Tuning a minibinder against a Clupeocephala Ig-like domain-containing protein

The target was an Ig-like domain-containing protein from Clupeocephala, possibly just one domain of it.

Target sequence: MQTRTLLLTLTLTLGFSLMTTGEPLHAQCRVIWLFGIPCQDVFVSLVNQIKAWRGMSGCLTVGQRCLYELVSATPFHIVAKHTSRQWTSKQDLTFHLVATEESVCRVTGYSISKAWARLEDNGTTYCTLYNLVEGSGLVDAEGYKMYTNEWICLEYSTANCTIY

Starting minibinder: MKFIDKLIKRLSGGNPELEKQYEELFEEMKKDNPKLSEEELEKKFQFEYAFADSKLFDEFLELYKEEKGIDSENAMEEYIKDMFGN

Predicted starting complex, target first:
Amino acid sequence: MQTRTLLLTLTLTLGFSLMTTGEPLHAQCRVIWLFGIPCQDVFVSLVNQIKAWRGMSGCLTVGQRCLYELVSATPFHIVAKHTSRQWTSKQDLTFHLVATEESVCRVTGYSISKAWARLEDNGTTYCTLYNLVEGSGLVDAEGYKMYTNEWICLEYSTANCTIY
Amino acid sequence: MKFIDKLIKRLSGGNPELEKQYEELFEEMKKDNPKLSEEELEKKFQFEYAFADSKLFDEFLELYKEEKGIDSENAMEEYIKDMFGN
């Protein structure tokens, strides 16, 4: 009851801010993934990928597959940060993992850019999430499905996650 | 009873003060988004709360199943496609 009330209050505040401005102040992306494997395996894969891309080696020449930092991880909730290769923007990332049916893990991903102003993002908030899922090999998992749209994920349909 | 009223009852847990607050938030959302249809507004309201609380996601899914008369093993995927898919 108290936990539910606190979550509702937090959700209301965040949702109200987004609704009252008409457009988000920061680029944002929300994605739902389904994986037909246990959430523990999804968790391990994502955490390992975040750790693997901590340094600069993944993006010396092109792309942003680098400069990830794991902030916290529990089996149900992963928090991370990403810094652009140009050091000009940062994204806060979260993944929530829910075991729903036998063999299905539902994952909600969220990425928000710390850069001020509604500028063209070139799909950066989408790509910072997607690259972790792709780089970890989770896109090849049994039962892999991804759901998002332009309302909840800025520029996802035109993003080139290799070169953003 | 409209679908949005059912959503608000689920969010409020039957607390009348919270119901009123959610009703006011939905009305402000309508004013801030005059180009969105009521169906689009209901979707926007749901996705904001579904990412915040997995129990609310499950409650919204149950309302969706009741509203559509669905009891299939694919109901979750159908809900996600309808609400969050392209």
């Amino acid at each position: 009851m108290q936990t539910r009330t606190l979550l509702l209050t937090l959700t209301l505040t965040l949702g109200f801010s987004l609704m009252t401005t008409g457009e988000p102040l920061h680029a944002q992306c929300r994605v739902i993934w389904l994986f037909g494997i246990p959430c523990q395996d999804v968790f391990v894969s994502l955490v390992n990928q975040i750790k693997a891309w901590r340094g600069m080696s993944g993006c010396l020449t092109v792309g942003q597959r680098c400069l990830y930092e794991l902030v916290s991880a529990t089996p149900f909730h992963i928090v991370a940060k990403h810094t652009s290769r140009q050091w000009t923007s940062k994204q806060d990332l979260t993944f929530h993992l829910v075991a729903t049916e036998e063999s299905v893990c539902r994952v909600t991903g969220y990425s928000i850019s710390k850069a001020w102003a509604r500028l063209e993002d070139n799909g950066t908030t989408y790509c910072t999430l997607y690259n972790l899922v792709e780089g970890s090999g989770l896109v090849d998992a049994e039962g892999y499905k991804m759901y998002t749209n332009e309302w909840i994920c800025l520029e996802y349909s035109t993003a080139n996650c290799t070169i953003y | 009873m409209k679908f949005i009223d059912k959503l608000i009852k689920r969010l409020s847990g039957g607390n009348p003060e919270l119901e009123k607050q959610y009703e006011e938030l939905f009305e402000e959302m309508k004013k801030d988004n005059p180009k969105l249809s009521e169906e689009e507004l209901e979707k926007k309201f749901q996705f904001e709360y579904a990412f915040a609380d997995s129990k609310l996601f499950d409650e919204f899914l149950e309302l969706y199943k009741e509203e559509k008369g669905i009891d299939s093993e694919n109901a979750m995927e159908e809900y996600i496609k309808d609400m969050f898919g392209n």

Nothing here was measured: the structures were predicted, and every binding outcome was inferred from them.

The first mutant, L11R + L25R + I80K, was predicted to weaken binding sharply. In the parent, meaning the best design so far, I80 on helix 5 lay against the target's I32, L34 and Y147. L25 only grazed the target's F16 and M19, and L11 made no lasting contact. The mutant could not be placed reliably on the target. A charged lysine in that greasy strand patch was a plausible cause, though all three replacements traded a hydrophobic side chain for a positive one.

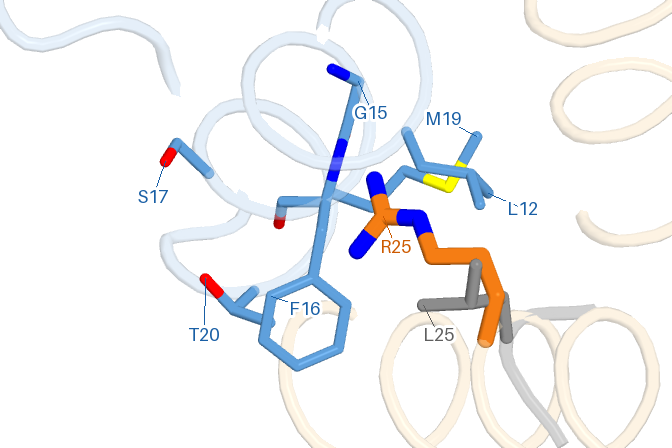
L25R overlaid on the parent's pose near target L12, F16 and M19, with the old side chain gray, the new one orange and target residues blue. Only one of the repeated predictions is pictured each time, with dashes for its possible hydrogen bonds; the text counts only contacts that most of the models share.

F51W + F57L + E59I also underperformed badly in silico. The binder's F51, in a loop, had rested on target R30, I32 and T108, while F57 on helix 4 leaned against target R106 and E59 stayed clear. No dependable complex emerged. Tryptophan may have been too bulky for the first site, and leucine lacks the aromatic face that suits an arginine.

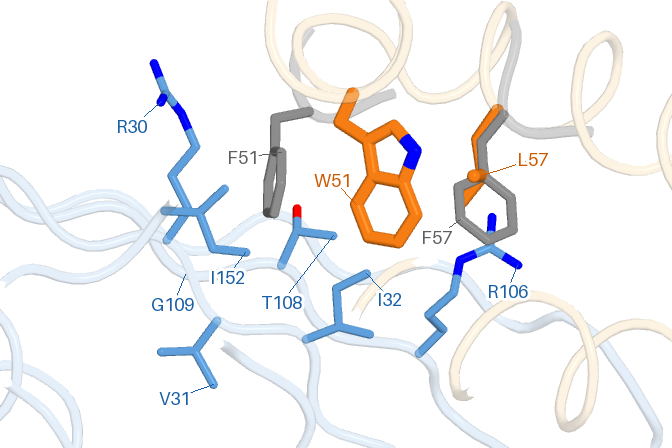
F51W and F57L overlaid on the parent's pose, beside target R30, I32, R106 and T108.

K44E + E48M + G85N was expected to be a weaker binder. Of the three original residues, only E48 on helix 3 reached the target, brushing its L18. The mutant's placement was uncertain, and such sparse contacts did not explain the loss.

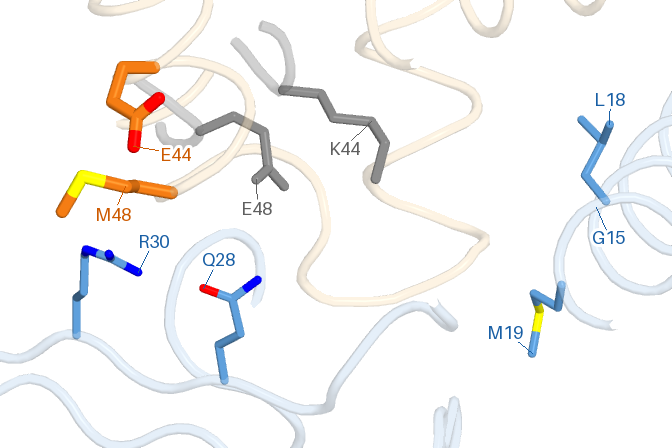
E48M and K44E, with target L18, M19 and R30.

With D58Y + I80T, predicted binding fell steeply. D58 on helix 4 had formed a salt bridge with target R106, which neutral tyrosine cannot do. Threonine offered the target's I32, L34 and Y147 a smaller, more polar partner than isoleucine. Either could have been why the model found no convincing arrangement.

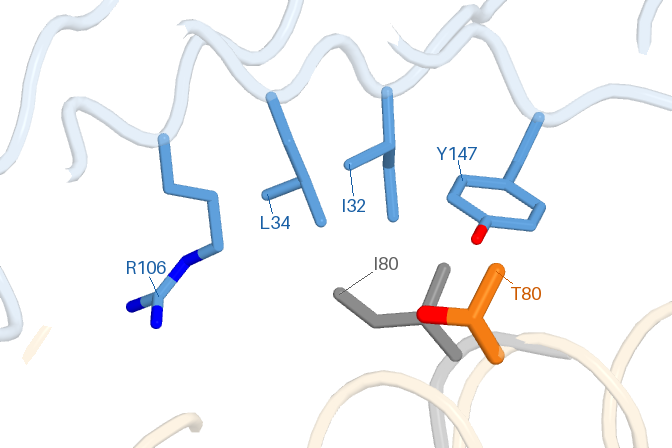
I80T overlaid on the parent's pose, among target I32, L34, R106 and Y147.

Y22K + E48S was expected to be a much weaker binder. Y22 on helix 2 had no regular contact with the target, and E48 had only its light touch on target L18. The complex became uncertain for reasons the contacts did not reveal, although the tyrosine may have supported the binder's own fold.

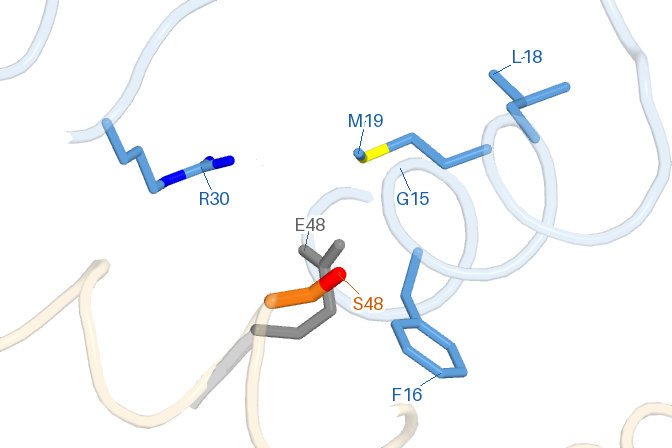
E48S, with target F16, L18, M19 and R30.

Y49Q + K81L underperformed the parent in silico. Y49 on helix 3 had not engaged the target, but K81 on helix 5 lay along target Y147. Lysine can put its long carbon chain against a ring while leaving its charge in water, which leucine may have imitated poorly. Without a trustworthy pose, that remained a guess.

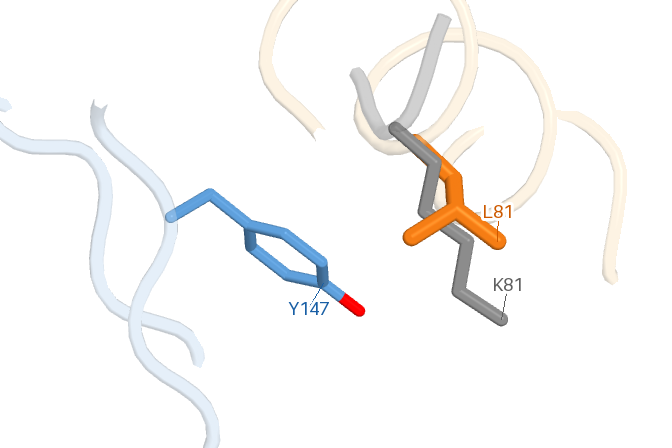
K81L beside target Y147.

L25E + N33V was predicted to strengthen binding greatly. The binder's loop residue 33, previously out of contact, now set a valine against target F16, a good hydrophobic match. Residue 25 stayed peripheral, skimming target T9 and L12 instead of F16 and M19. The binder also shifted, bringing its K44 onto target W151, E48 onto L12 and Y49 onto L8. The gain could have come from either replacement or from this broader repositioning. Both replacements were carried forward in the new parent.

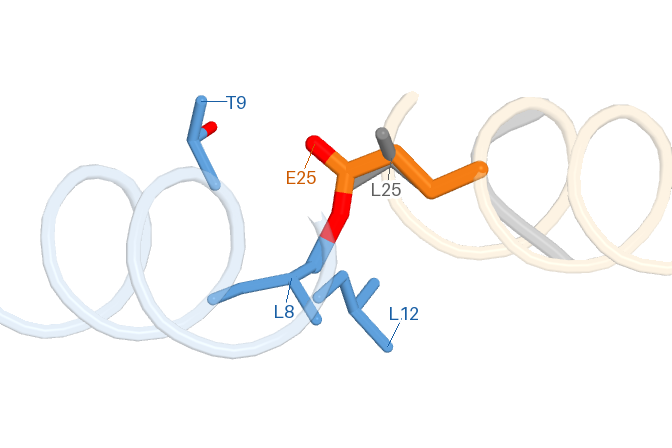
L25E near target L8, T9 and L12, with the earlier binder overlaid on the new pose.

Against that parent, F57E + K81Y + N86A was predicted to weaken binding substantially. F57 had covered target R106, K81 had flanked Y147, and the binder's terminal N86 had nestled against Y156 and hydrogen-bonded to it. All three contacts were altered at once, and no reliable pose remained. Glutamate might seem a natural partner for arginine, but here the offer of an opposite charge did not rescue the mutant.

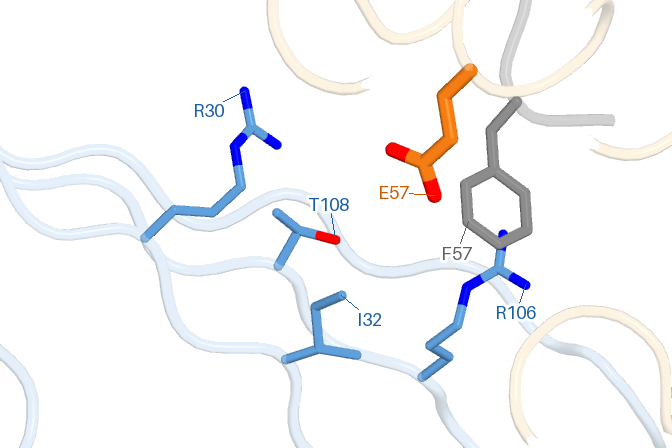
F57E, with target R30, I32, R106 and T108.

F3Y + F47N + A52L outperformed the parent in silico. F47 on helix 3 had pressed against target R30 and I152. The smaller asparagine kept the I152 contact, added W151 and formed a hydrogen bond with N149, apparently suiting a loop that mixes polar and hydrophobic groups. L52 just reached the target's helical T11, and residue 3 stayed away from the target.

The binder moved again. Its K43 met target W151, and the backbone of N86 hydrogen-bonded to that of target T148. Less helpfully, its E73 approached the like-charged target E102, E48 lost both its L12 contact and a salt bridge to R30, and E77 stopped leaning on Y147. N47 was the most visible local change, but it was never tested alone. All three replacements joined the parent.

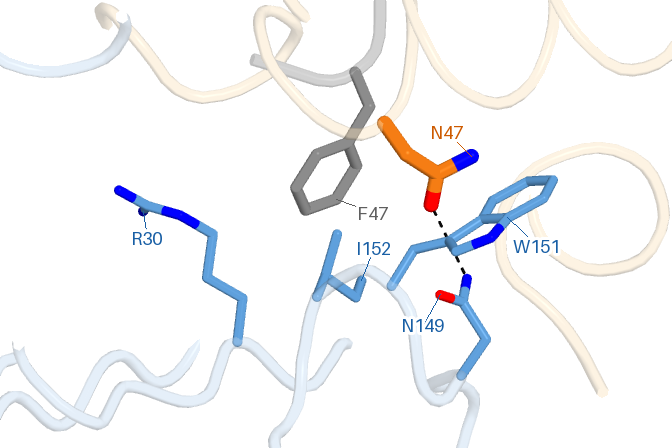
F47N among target R30, N149, W151 and I152.

E25I + L52Y + F84P was expected to bind far more weakly. E25 was by now out of contact, and L52 barely reached target T11. F84 on helix 5, however, sat against target I32 and made a backbone hydrogen bond to N149. Proline removes the ring, lacks a backbone NH and tends to distort helices, making it the likeliest reason that the complex could not be modelled with confidence.

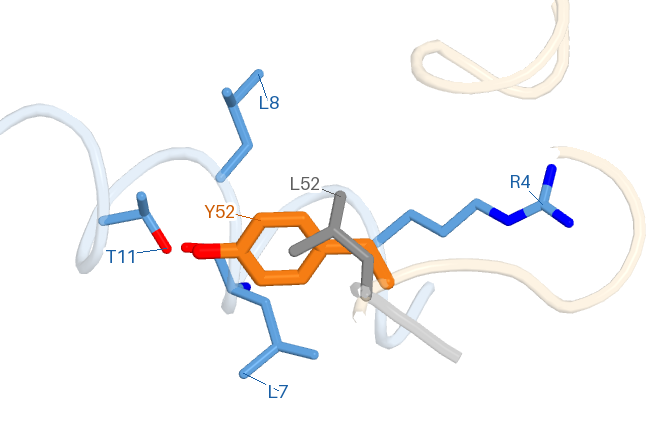
L52Y overlaid on the parent's pose, near target R4, L7, L8 and T11.

E73H + M76Q left predicted binding essentially unchanged. Histidine removed the like-charge pairing with target E102 and only brushed that residue. M76 on helix 5 had lain against target T100 and R106, and glutamine, of similar length, hydrogen-bonded to both while staying snug against T100. A shift also returned the binder's E77 to the side of target Y147. The site seemed to accept polar contacts as well as greasy ones, though the two replacements could have offset each other. The parent was kept.

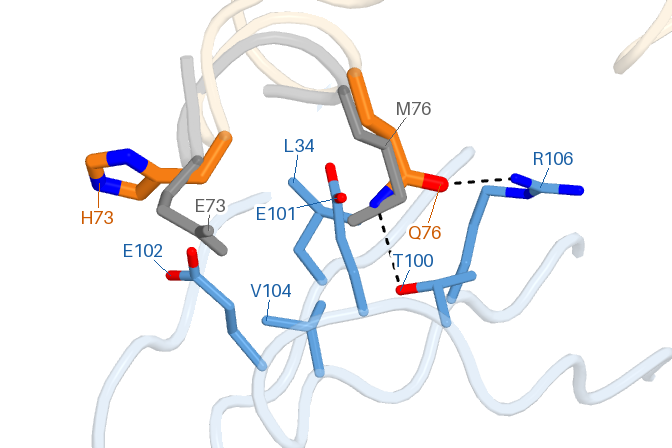
M76Q and E73H, with target T100, E102, V104 and R106.

L11E + N86G underperformed by a wide margin in silico. Glycine preserved the backbone hydrogen bond to target T148 but gave up the asparagine's contact with N149. E11 on helix 1 grazed target L8, where leucine had made no steady contact. The binder slid so that its M29 and F45 met target F16 and its V33 met T20, while the salt bridge between D58 and target R106 broke. The added hydrophobic contacts evidently did not make up for what was lost.

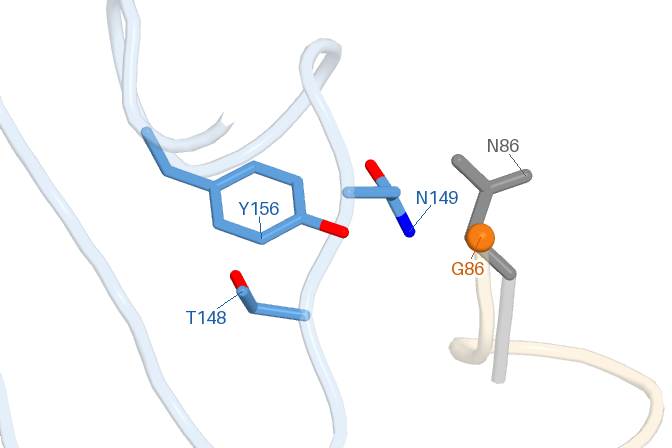
N86G, with target T148, N149 and Y156.

For L11N + G85V, the prediction was again much weaker binding. G85, in the binder's tail, had skimmed target Y147 and T148, and branched valine may have restricted the backbone there. No credible pose was available to check. Arginine, glutamate and asparagine at position 11 had now each appeared in a much poorer mutant, hinting that L11 supported the binder's fold, although none was tried alone.

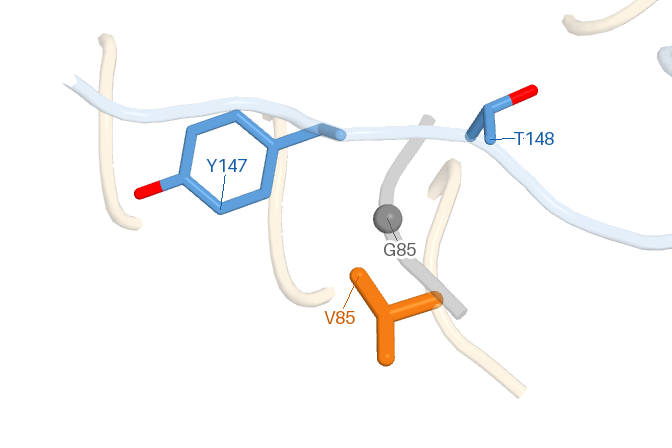
G85V beside target Y147 and T148.

Y22M + D58W + E73N was predicted to weaken binding severely. Y22 had been away from the target, and asparagine at 73 removed the negative charge near target E102. Tryptophan at 58, like tyrosine earlier, could not form the salt bridge to target R106. The model gave no firm placement, consistent with a need for that acid, though the other replacements could have contributed.

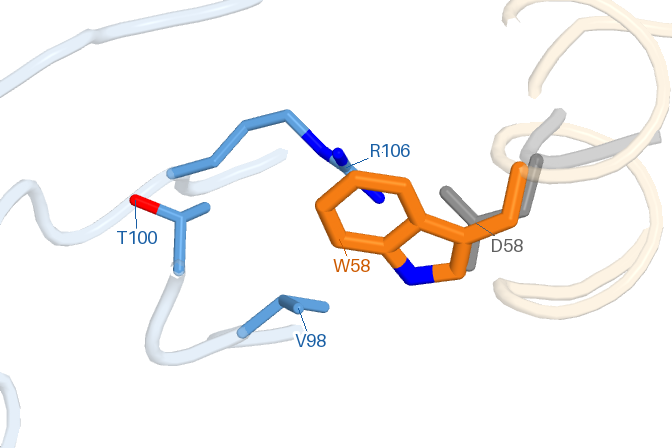
D58W overlaid on the parent's pose, near target V98, T100 and R106.

E59A + E77Q + F84Y fell far behind the parent in silico. E59 had no stable contact, but E77 on helix 5 touched target L34, formed a salt bridge with K145 and hydrogen-bonded to Y147. Glutamine keeps that shape but loses the charge, while tyrosine at 84 adds a hydroxyl near the target's hydrophobic I32. Either conservative-looking change could have accounted for the unresolved pose.

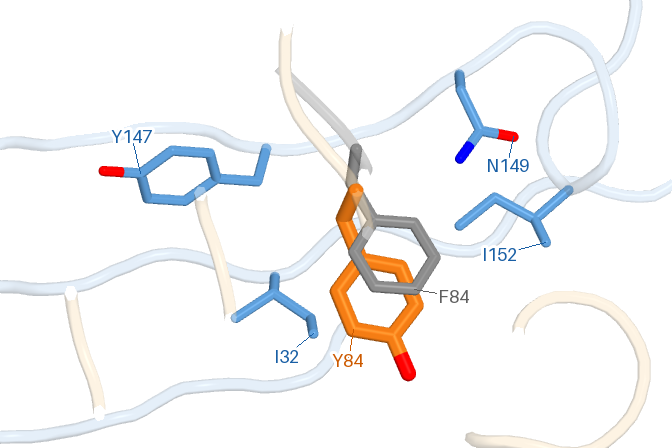
F84Y among target I32, Y147, N149 and I152.

The best design overall was therefore the parent carrying F3Y + L25E + N33V + F47N + A52L. It had a confidently modelled interface and was expected to be a much stronger binder than the starting design.

Its sequence: MKYIDKLIKRLSGGNPELEKQYEEEFEEMKKDVPKLSEEELEKKFQNEYAFLDSKLFDEFLELYKEEKGIDSENAMEEYIKDMFGN

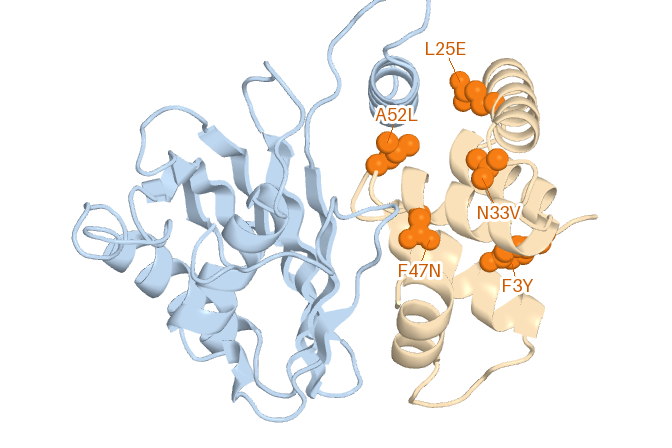
The final complex, with the target pale blue, the binder pale orange and side chains that differ from the start as orange spheres.

The predictions favored a hydrophobic center on the target's strands, with binder F51 against R30, I32 and T108, I80 against I32 and Y147, and F84 against I32. Around it they favored matched charges, with binder D58 pairing with target R106 and E77 with K145. Aromatic F57 and a long side chain at 76, methionine or possibly glutamine, also flanked R106. At the target loop from T148 to I152, they favored a small hydrogen-bonding residue at binder position 47, lysines at 43 and 44 against W151, and backbone hydrogen bonds from F84 and N86. The binder's K81 covered the neighboring Y147.

Since replacements always came in groups, the warnings were inferences. The predictions argued against polar or charged residues at binder positions 11 and 80, against removing the acids at 58 and 77, and against swapping the phenylalanines or altering the tail. Extra contacts with the target's hydrophobic stretch around F16 accompanied both a large gain and a large loss, so the safer course was to preserve the strand patch and its two salt bridges.